The target was a permease from Rickettsieae, possibly a single domain of the protein.

Target sequence: MHLSRFLDPKNDVAFKKIFGSEKNKDILIHFLNDILLFEGNRKIIEVEFLGTILDADIASKKESIVDVLCKDKNGAQYIIEMQVDPTQGFEKRAQYYAAKAYGRQPNRGKEGKYSDLKKEVIFIAIADYKLFPNKEDYISRHVILDKKTYEHDLKDFSFTFIELPKFKKNRVEELNDITEKWCYFF

Starting minibinder sequence: VDYVKELIEEGFTPEEARLIYEKGKENFDLLFTPDSAVSPERLLRSAVNYAGQEYAEQKKRENQ

Co-folded model of the target and the binder:
Amino acid sequence: MHLSRFLDPKNDVAFKKIFGSEKNKDILIHFLNDILLFEGNRKIIEVEFLGTILDADIASKKESIVDVLCKDKNGAQYIIEMQVDPTQGFEKRAQYYAAKAYGRQPNRGKEGKYSDLKKEVIFIAIADYKLFPNKEDYISRHVILDKKTYEHDLKDFSFTFIELPKFKKNRVEELNDITEKWCYFF
Amino acid sequence: VDYVKELIEEGFTPEEARLIYEKGKENFDLLFTPDSAVSPERLLRSAVNYAGQEYAEQKKRENQ
Repeated sequence: MHLSRFLDPKNDVAFKKIFGSEKNKDILIHFLNDILLFEGNRKIIEVEFLGTILDADIASKKESIVDVLCKDKNGAQYIIEMQVDPTQGFEKRAQYYAAKAYGRQPNRGKEGKYSDLKKEVIFIAIADYKLFPNKEDYISRHVILDKKTYEHDLKDFSFTFIELPKFKKNRVEELNDITEKWCYFF
Repeated sequence: VDYVKELIEEGFTPEEARLIYEKGKENFDLLFTPDSAVSPERLLRSAVNYAGQEYAEQKKRENQ
């Protein structure tokens, strides 16, 4: 089997544009379900793309634009970033963008009920560099837990980071799960 | 569906269209699972469209 010629992975502007294209919505839905390990009734069946400019407050003229922002039928928001060049403080920016997306949602519906309107924000980054040098795994999933019980009561924020340089498998036969297959795709 | 024919109609050469389809099909074969929320037909079309857009963007960059 011979693979087609491939876009240079260091061309992050083109990749962001293509992955967020309406024509490619079905591959995006498939990606989200696979990476987030969604099953049964939680599976995403449709998404709506949203405007990707989250933050005009960044002073730099070369601000990061969120690559893909979409929501599902339940209102959960998904931020997807491809990061080719090393960026100091990217994990802080990930948290800032998640908080911005969350805070922009309506605070009030009828009678001002908070919990009925705020929907979860899910941040996913695919990095072509090592974000967490002390971690061996190529993927990390972060949620807010009770410090004593480790219970997951605060459900509205989660962060998934994929660090492609940590992924060492380069043959299809070596791939054990769908997450590894996505890393191979990239 | 004849994806190679559709790609030729979009302006790719027959050789380019075959390469794009092969890439799209290879990615579909890699990624598809029976429990997918999207049908095999929808996922394959999306994978082929993705491969075609990648190819076209690479060619555009090579011409700059």

All structures were predicted, and every statement about binding rests on computed assessments of their interfaces rather than on measurement.

The first candidate, K23L in binder helix 2, ranked lower than the starting design. Lys23 had rested against target Phe6, whereas leucine lay against target Arg5. A shorter, uncharged side chain may have been a poorer partner for the aromatic ring. The mutation was discarded.

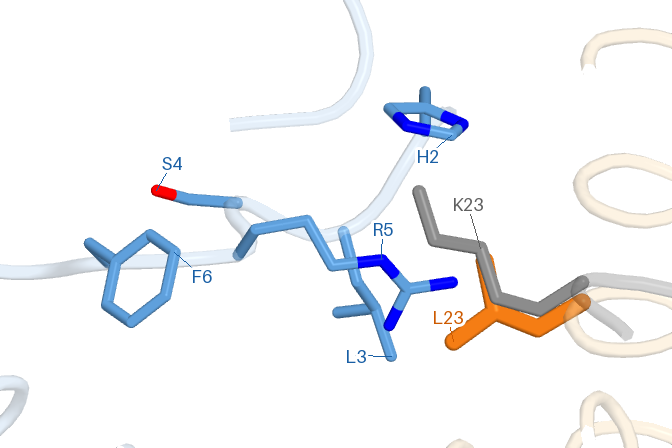
Close-up of K23L near target Arg5 and Phe6, with the old side chain in gray, the new one in orange and target residues in blue. Only one of the repeated predictions is pictured each time, with dashes for its possible hydrogen bonds; some don't hold up in repeat predictions, and the text doesn't count them.

L30Y, also in helix 2, was computed to be strongly unfavorable. Leu30 sat against target Lys181, Tyr184 and Phe185. Tyrosine kept these partners, reached target Leu3 and Leu175, and hydrogen-bonded with Lys181, but binder Leu31 lost its contact with that lysine. The larger ring may have disturbed neighboring packing, and the starting design remained the current lead.

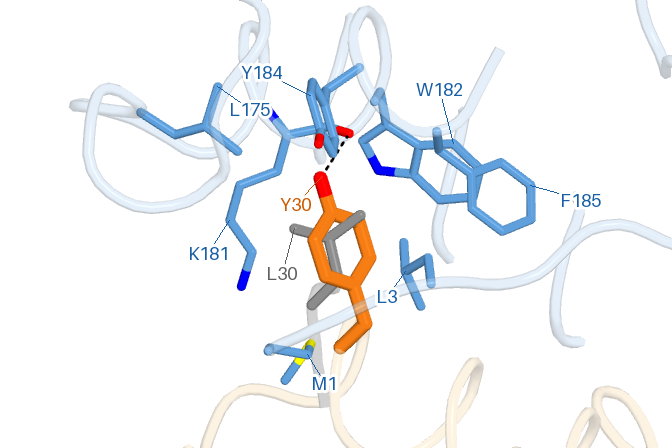
L30Y with target Leu3, Leu175, Lys181, Tyr184 and Phe185.

Q53A in helix 3 was predicted to diminish binding and was not kept. Gln53 had packed against target Ile18 and hydrogen-bonded to target Asn24. Alanine retained only the Ile18 contact, suggesting that a methyl group covered too little of this surface.

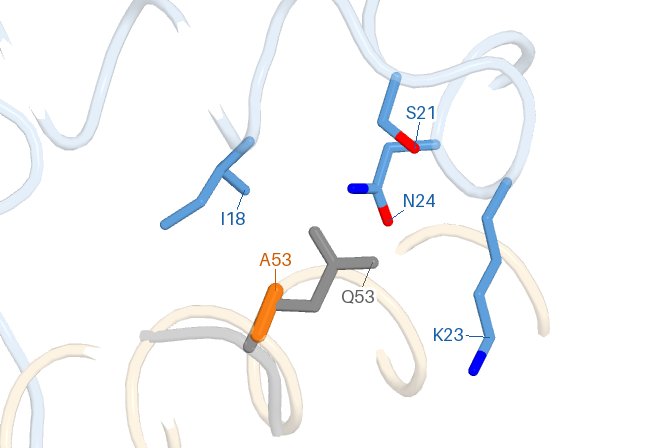
Q53A with target Ile18 and Asn24.

L19H in helix 2 left the ranking essentially unchanged. Leu19 had no consistent partner on the target. Histidine touched target Leu3, while binder Gln53 exchanged its contact with target Ile18 for a hydrogen bond to target Ser21. These shifts brought no evident advantage, and leucine was retained.

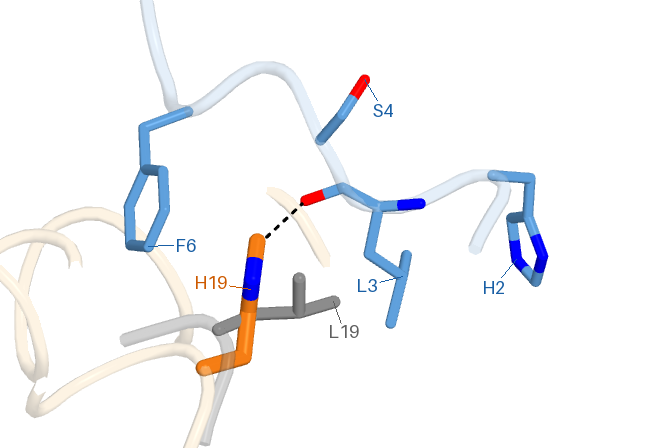
L19H with target His2, Leu3, Ser4 and Phe6.

The candidate carrying S36T, in the loop between helices 2 and 3, ranked lower and was set aside. Ser36 hydrogen-bonded to target His30, but threonine merely leaned against it. Both residues have a hydroxyl, so the added methyl group probably hindered the geometry needed for the bond.

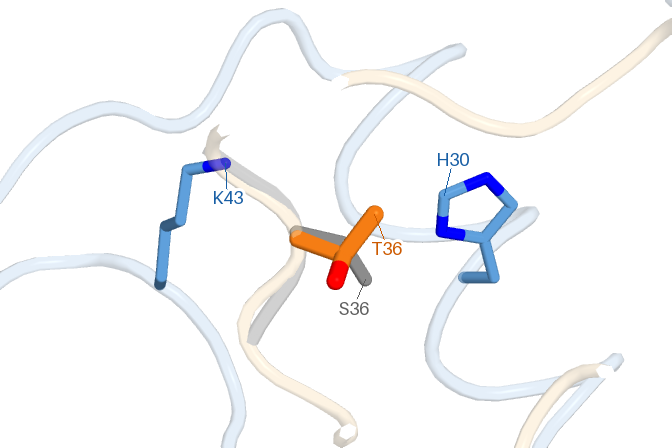
S36T with target His30 and Lys43.

E54Q in helix 3 was predicted to boost binding and became the current lead. Glu54 had lain against target Phe6 and Leu7. Glutamine kept the Phe6 contact and formed hydrogen bonds with the Leu7 backbone, while binder Tyr55 gained a hydrogen bond to target Arg5. Unlike a carboxylate, an amide can donate to a backbone carbonyl, and it is less costly to bury beside nonpolar residues. Either property could have contributed.

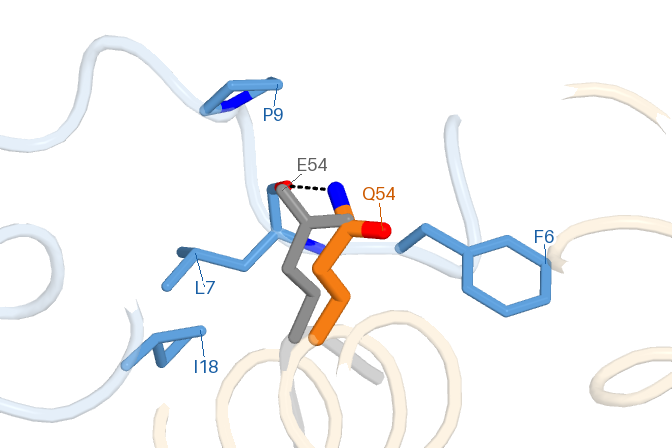
E54Q with target Phe6, Leu7, Pro9 and Ile18.

Q53M in helix 3 was computed to be neutral and was not adopted. Methionine gave up the hydrogen bond to target Asn24 but packed against target Ile18 and Ser21. Together with the alanine result, this suggested that the length of the side chain mattered more than that particular bond.

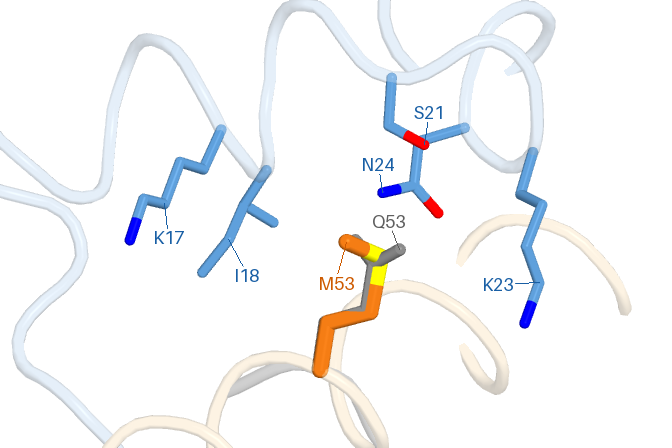
Q53M with target Ile18, Ser21 and Asn24.

With Q54R in helix 3, the design ranked below the current lead. Arginine preserved glutamine's contact with target Phe6 and its hydrogen bonds to the Leu7 backbone, and it also reached target Pro9. Those bonds were therefore not sufficient. Added bulk or charge may have been costly in this largely nonpolar site, and Gln54 stayed.

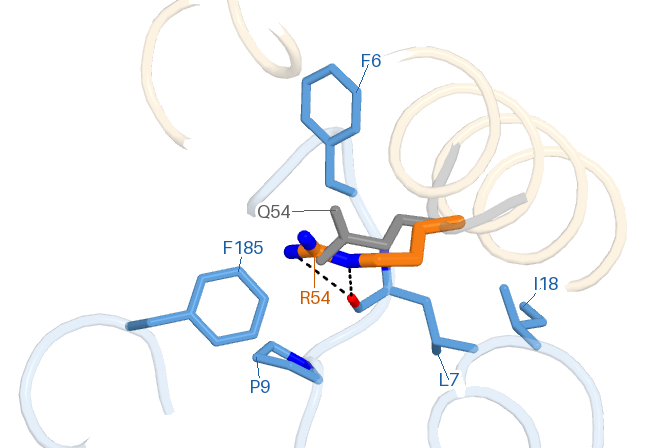
Q54R with target Phe6, Leu7 and Pro9.

S46D in helix 3 was predicted to diminish binding sharply and was rejected. Ser46 had touched target Asp26 and hydrogen-bonded to the backbone of target Asn24 and Ile27. Aspartate also found backbone partners, at target Lys25, Asp26 and Ile27, but placed its negative charge close to that of Asp26. Repulsion probably outweighed the hydrogen bonding.

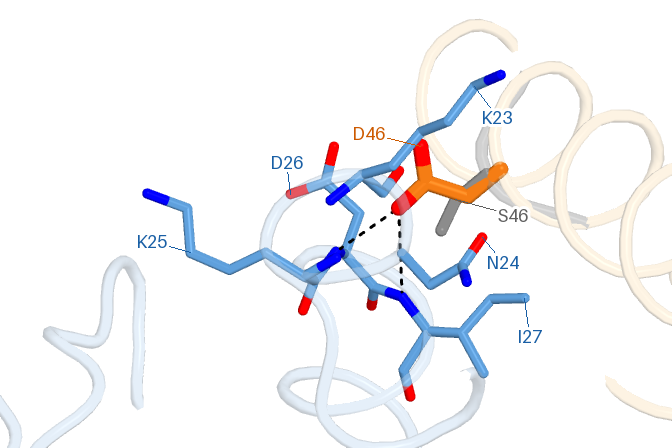
S46D with target Asn24, Lys25, Asp26 and Ile27.

K23R in helix 2 ranked level with the current lead, so lysine was kept. Arginine maintained the contact with target Phe6 that leucine had lost, consistent with a preference for a long, positively charged side chain beside this ring.

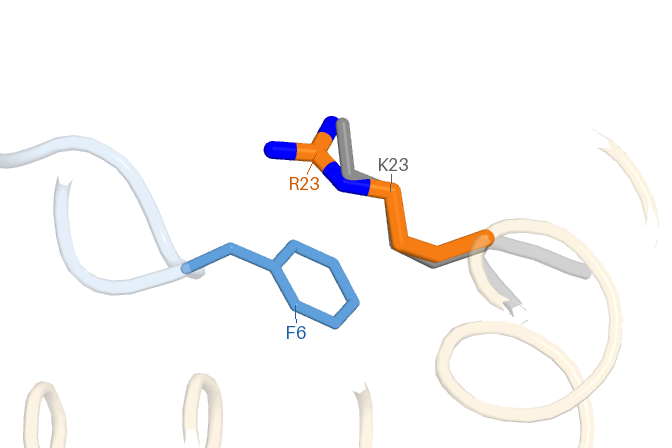
K23R with target Phe6.

F32S, in the loop after helix 2, made no appreciable difference to predicted binding and was not carried forward. Phenylalanine and serine each only grazed target His30. Tolerance of so large a change in size and polarity suggested that the position contributed little to the interface.

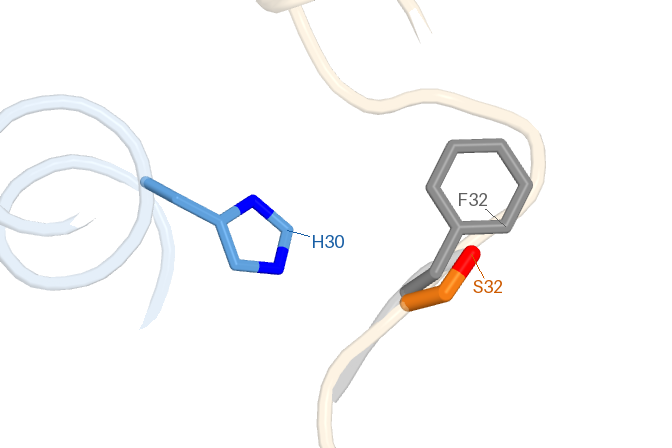
F32S with target His30.

N27L in helix 2 ranked far lower and was dropped. Leucine contacted target Phe185 just as Asn27 had, although binder Leu31 no longer touched target Lys181. A nonpolar residue might have been expected to suit the aromatic ring, and the contacts did not explain the size of the decline.

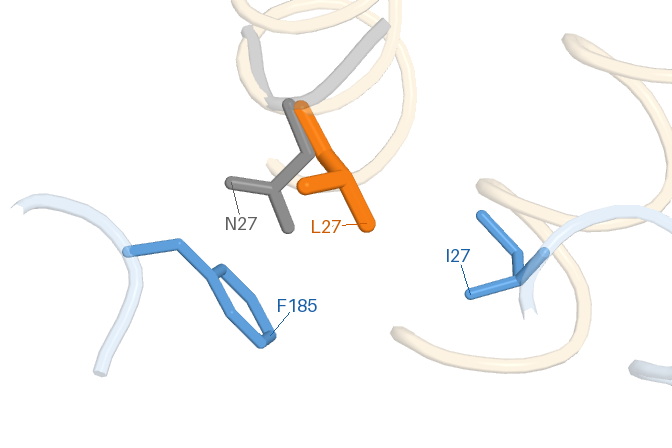
N27L with target Ile27 and Phe185.

A47F in helix 3 was computed to be favorable and joined E54Q in the current lead. Ala47 had made no lasting contact, whereas phenylalanine reached target Ile27. Binder Ser46 and Tyr50 also settled against that isoleucine, and binder Leu31 met target Phe185. Ser46 lost its hydrogen bond to the Ile27 backbone, and Tyr50 lost its bond to target Asn24. The ring appeared to fill unused nonpolar space, with the extra packing outweighing these losses.

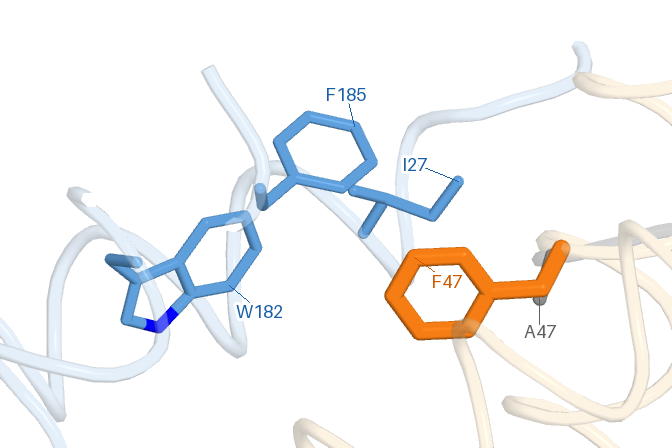
A47F with target Ile27, Trp182 and Phe185.

L30Y in helix 2, now made in the design containing Phe47 and Gln54, ranked lower and was not retained. Tyrosine touched the same target residues as leucine: Lys181, Tyr184 and Phe185. The penalty was smaller than before and had no clear source in the contacts, but leucine was preferred in both backgrounds.

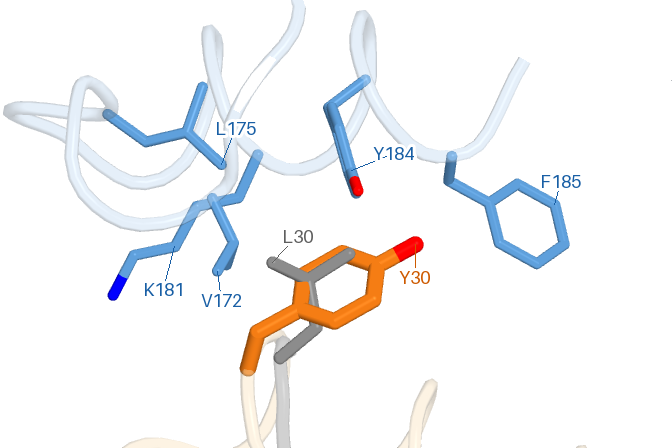
L30Y with target Lys181, Tyr184 and Phe185.

The loop mutation D35L was computed to be unfavorable, leaving the current lead in place. Asp35 had formed a salt bridge with target Lys43 and a hydrogen bond through its own backbone. Leucine preserved only the backbone bond, and binder Ala37 also lost contact with the lysine. The charge pair probably helped to anchor the loop.

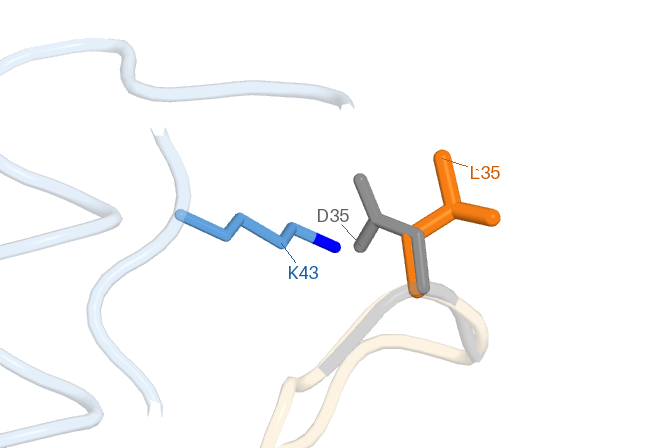
D35L with target Lys43.

Q54F in helix 3 was predicted to diminish binding and was discarded. Phenylalanine spread across target Phe6, Leu7, Asp8, Pro9, Ala14 and Ile18, but lacked glutamine's hydrogen bonds to the Leu7 backbone. Broader packing apparently did not compensate. Of the residues examined here, only glutamine combined neutrality with side-chain hydrogen bonding.

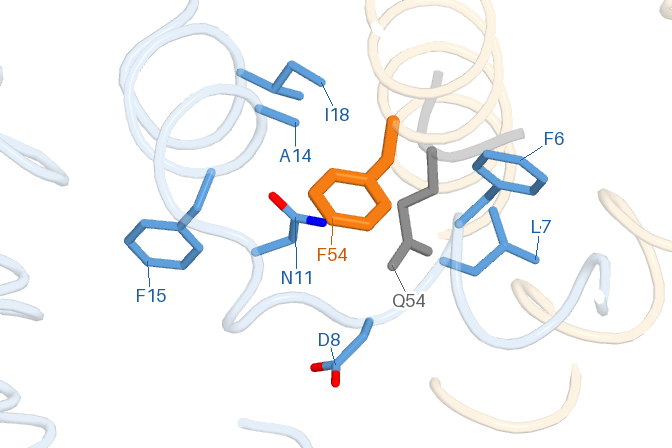
Q54F with target Phe6, Leu7, Asp8, Ala14 and Ile18.

L31Y in helix 2 ranked far below the current lead and was rejected. Leu31 nestled against target Lys181, Trp182 and Phe185, with its backbone hydrogen-bonded to target His30. Tyrosine kept these interactions and added hydrogen bonds to the backbone of Lys181 and Phe185. However, binder Asn27 and Leu30 both lost contact with Phe185, and Leu30 also left target Tyr184. The larger side chain seemed to push its neighbors away from the aromatic patch.

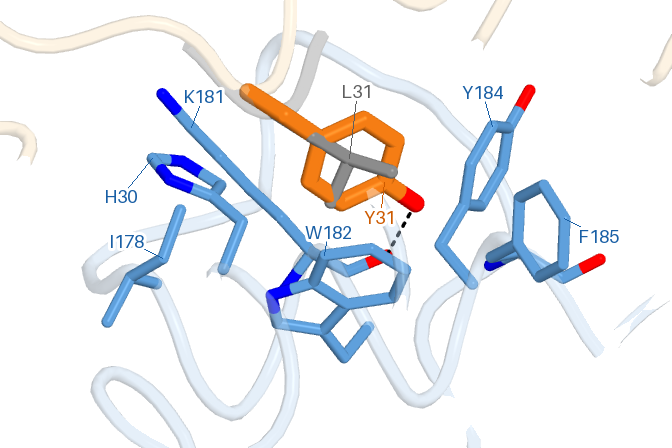
L31Y with target His30, Lys181, Trp182, Tyr184 and Phe185.

L43Q in helix 3 was computed to be highly unfavorable and was not kept. Leu43 had packed against target Ile27 and His30. Glutamine replaced this packing with a hydrogen bond to His30, and the binder loop lost its links from Ser36 to target His30, Ala37 to target Lys43, and Val38 to target Ile29. The amide may have competed with Ser36 for the histidine while removing nonpolar support for the loop.

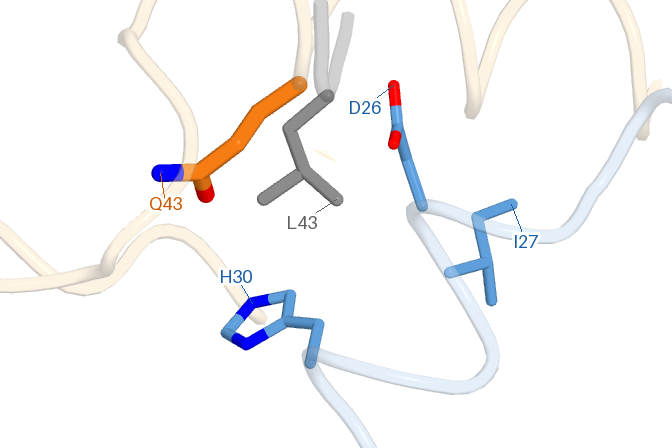
L43Q with target Asp26, Ile27 and His30.

The best design overall combined E54Q and A47F. It ranked far higher than the starting design, and its interface was predicted with confidence.

Final sequence: VDYVKELIEEGFTPEEARLIYEKGKENFDLLFTPDSAVSPERLLRSFVNYAGQQYAEQKKRENQ

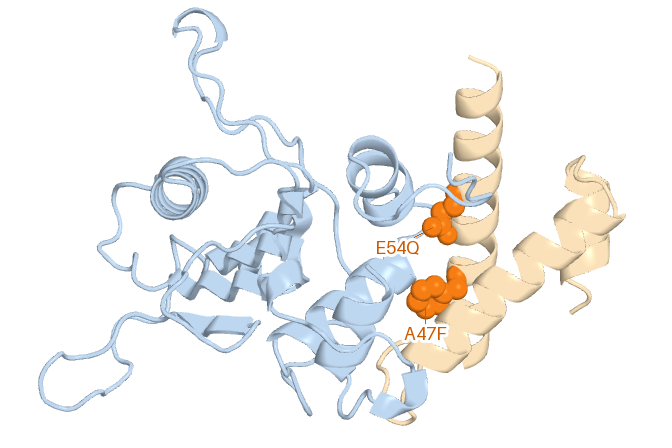
The whole final complex, with the target in pale blue, the binder in pale orange and the side chains that differ from the start as orange spheres.

For this target, the predictions favored close nonpolar packing around its Ile27, His30 and the stretch from Lys181 to Phe185. The binder supplied this with leucine at positions 30, 31 and 43 and phenylalanine at 47, alongside Tyr50, which was never varied. Asparagine was preferred to leucine at 27. Near target Phe6 and Leu7, the predictions favored a neutral amide at binder position 54 and a long basic residue at 23. Position 53 accepted glutamine or methionine against target Ile18. In the binder loop, aspartate at 35 suited target Lys43 and serine at 36 suited target His30, while positions 19 and 32 tolerated the substitutions tried.

The predictions argued against tyrosine at 30 or 31, a polar amide at 43, a negative charge at 46 beside target Asp26, a very short side chain at 53, and charged or bulky residues at 54. Added contacts were computed to help where they filled vacant space or suited the target backbone, but not where they came with displaced neighbors or like charges in close proximity.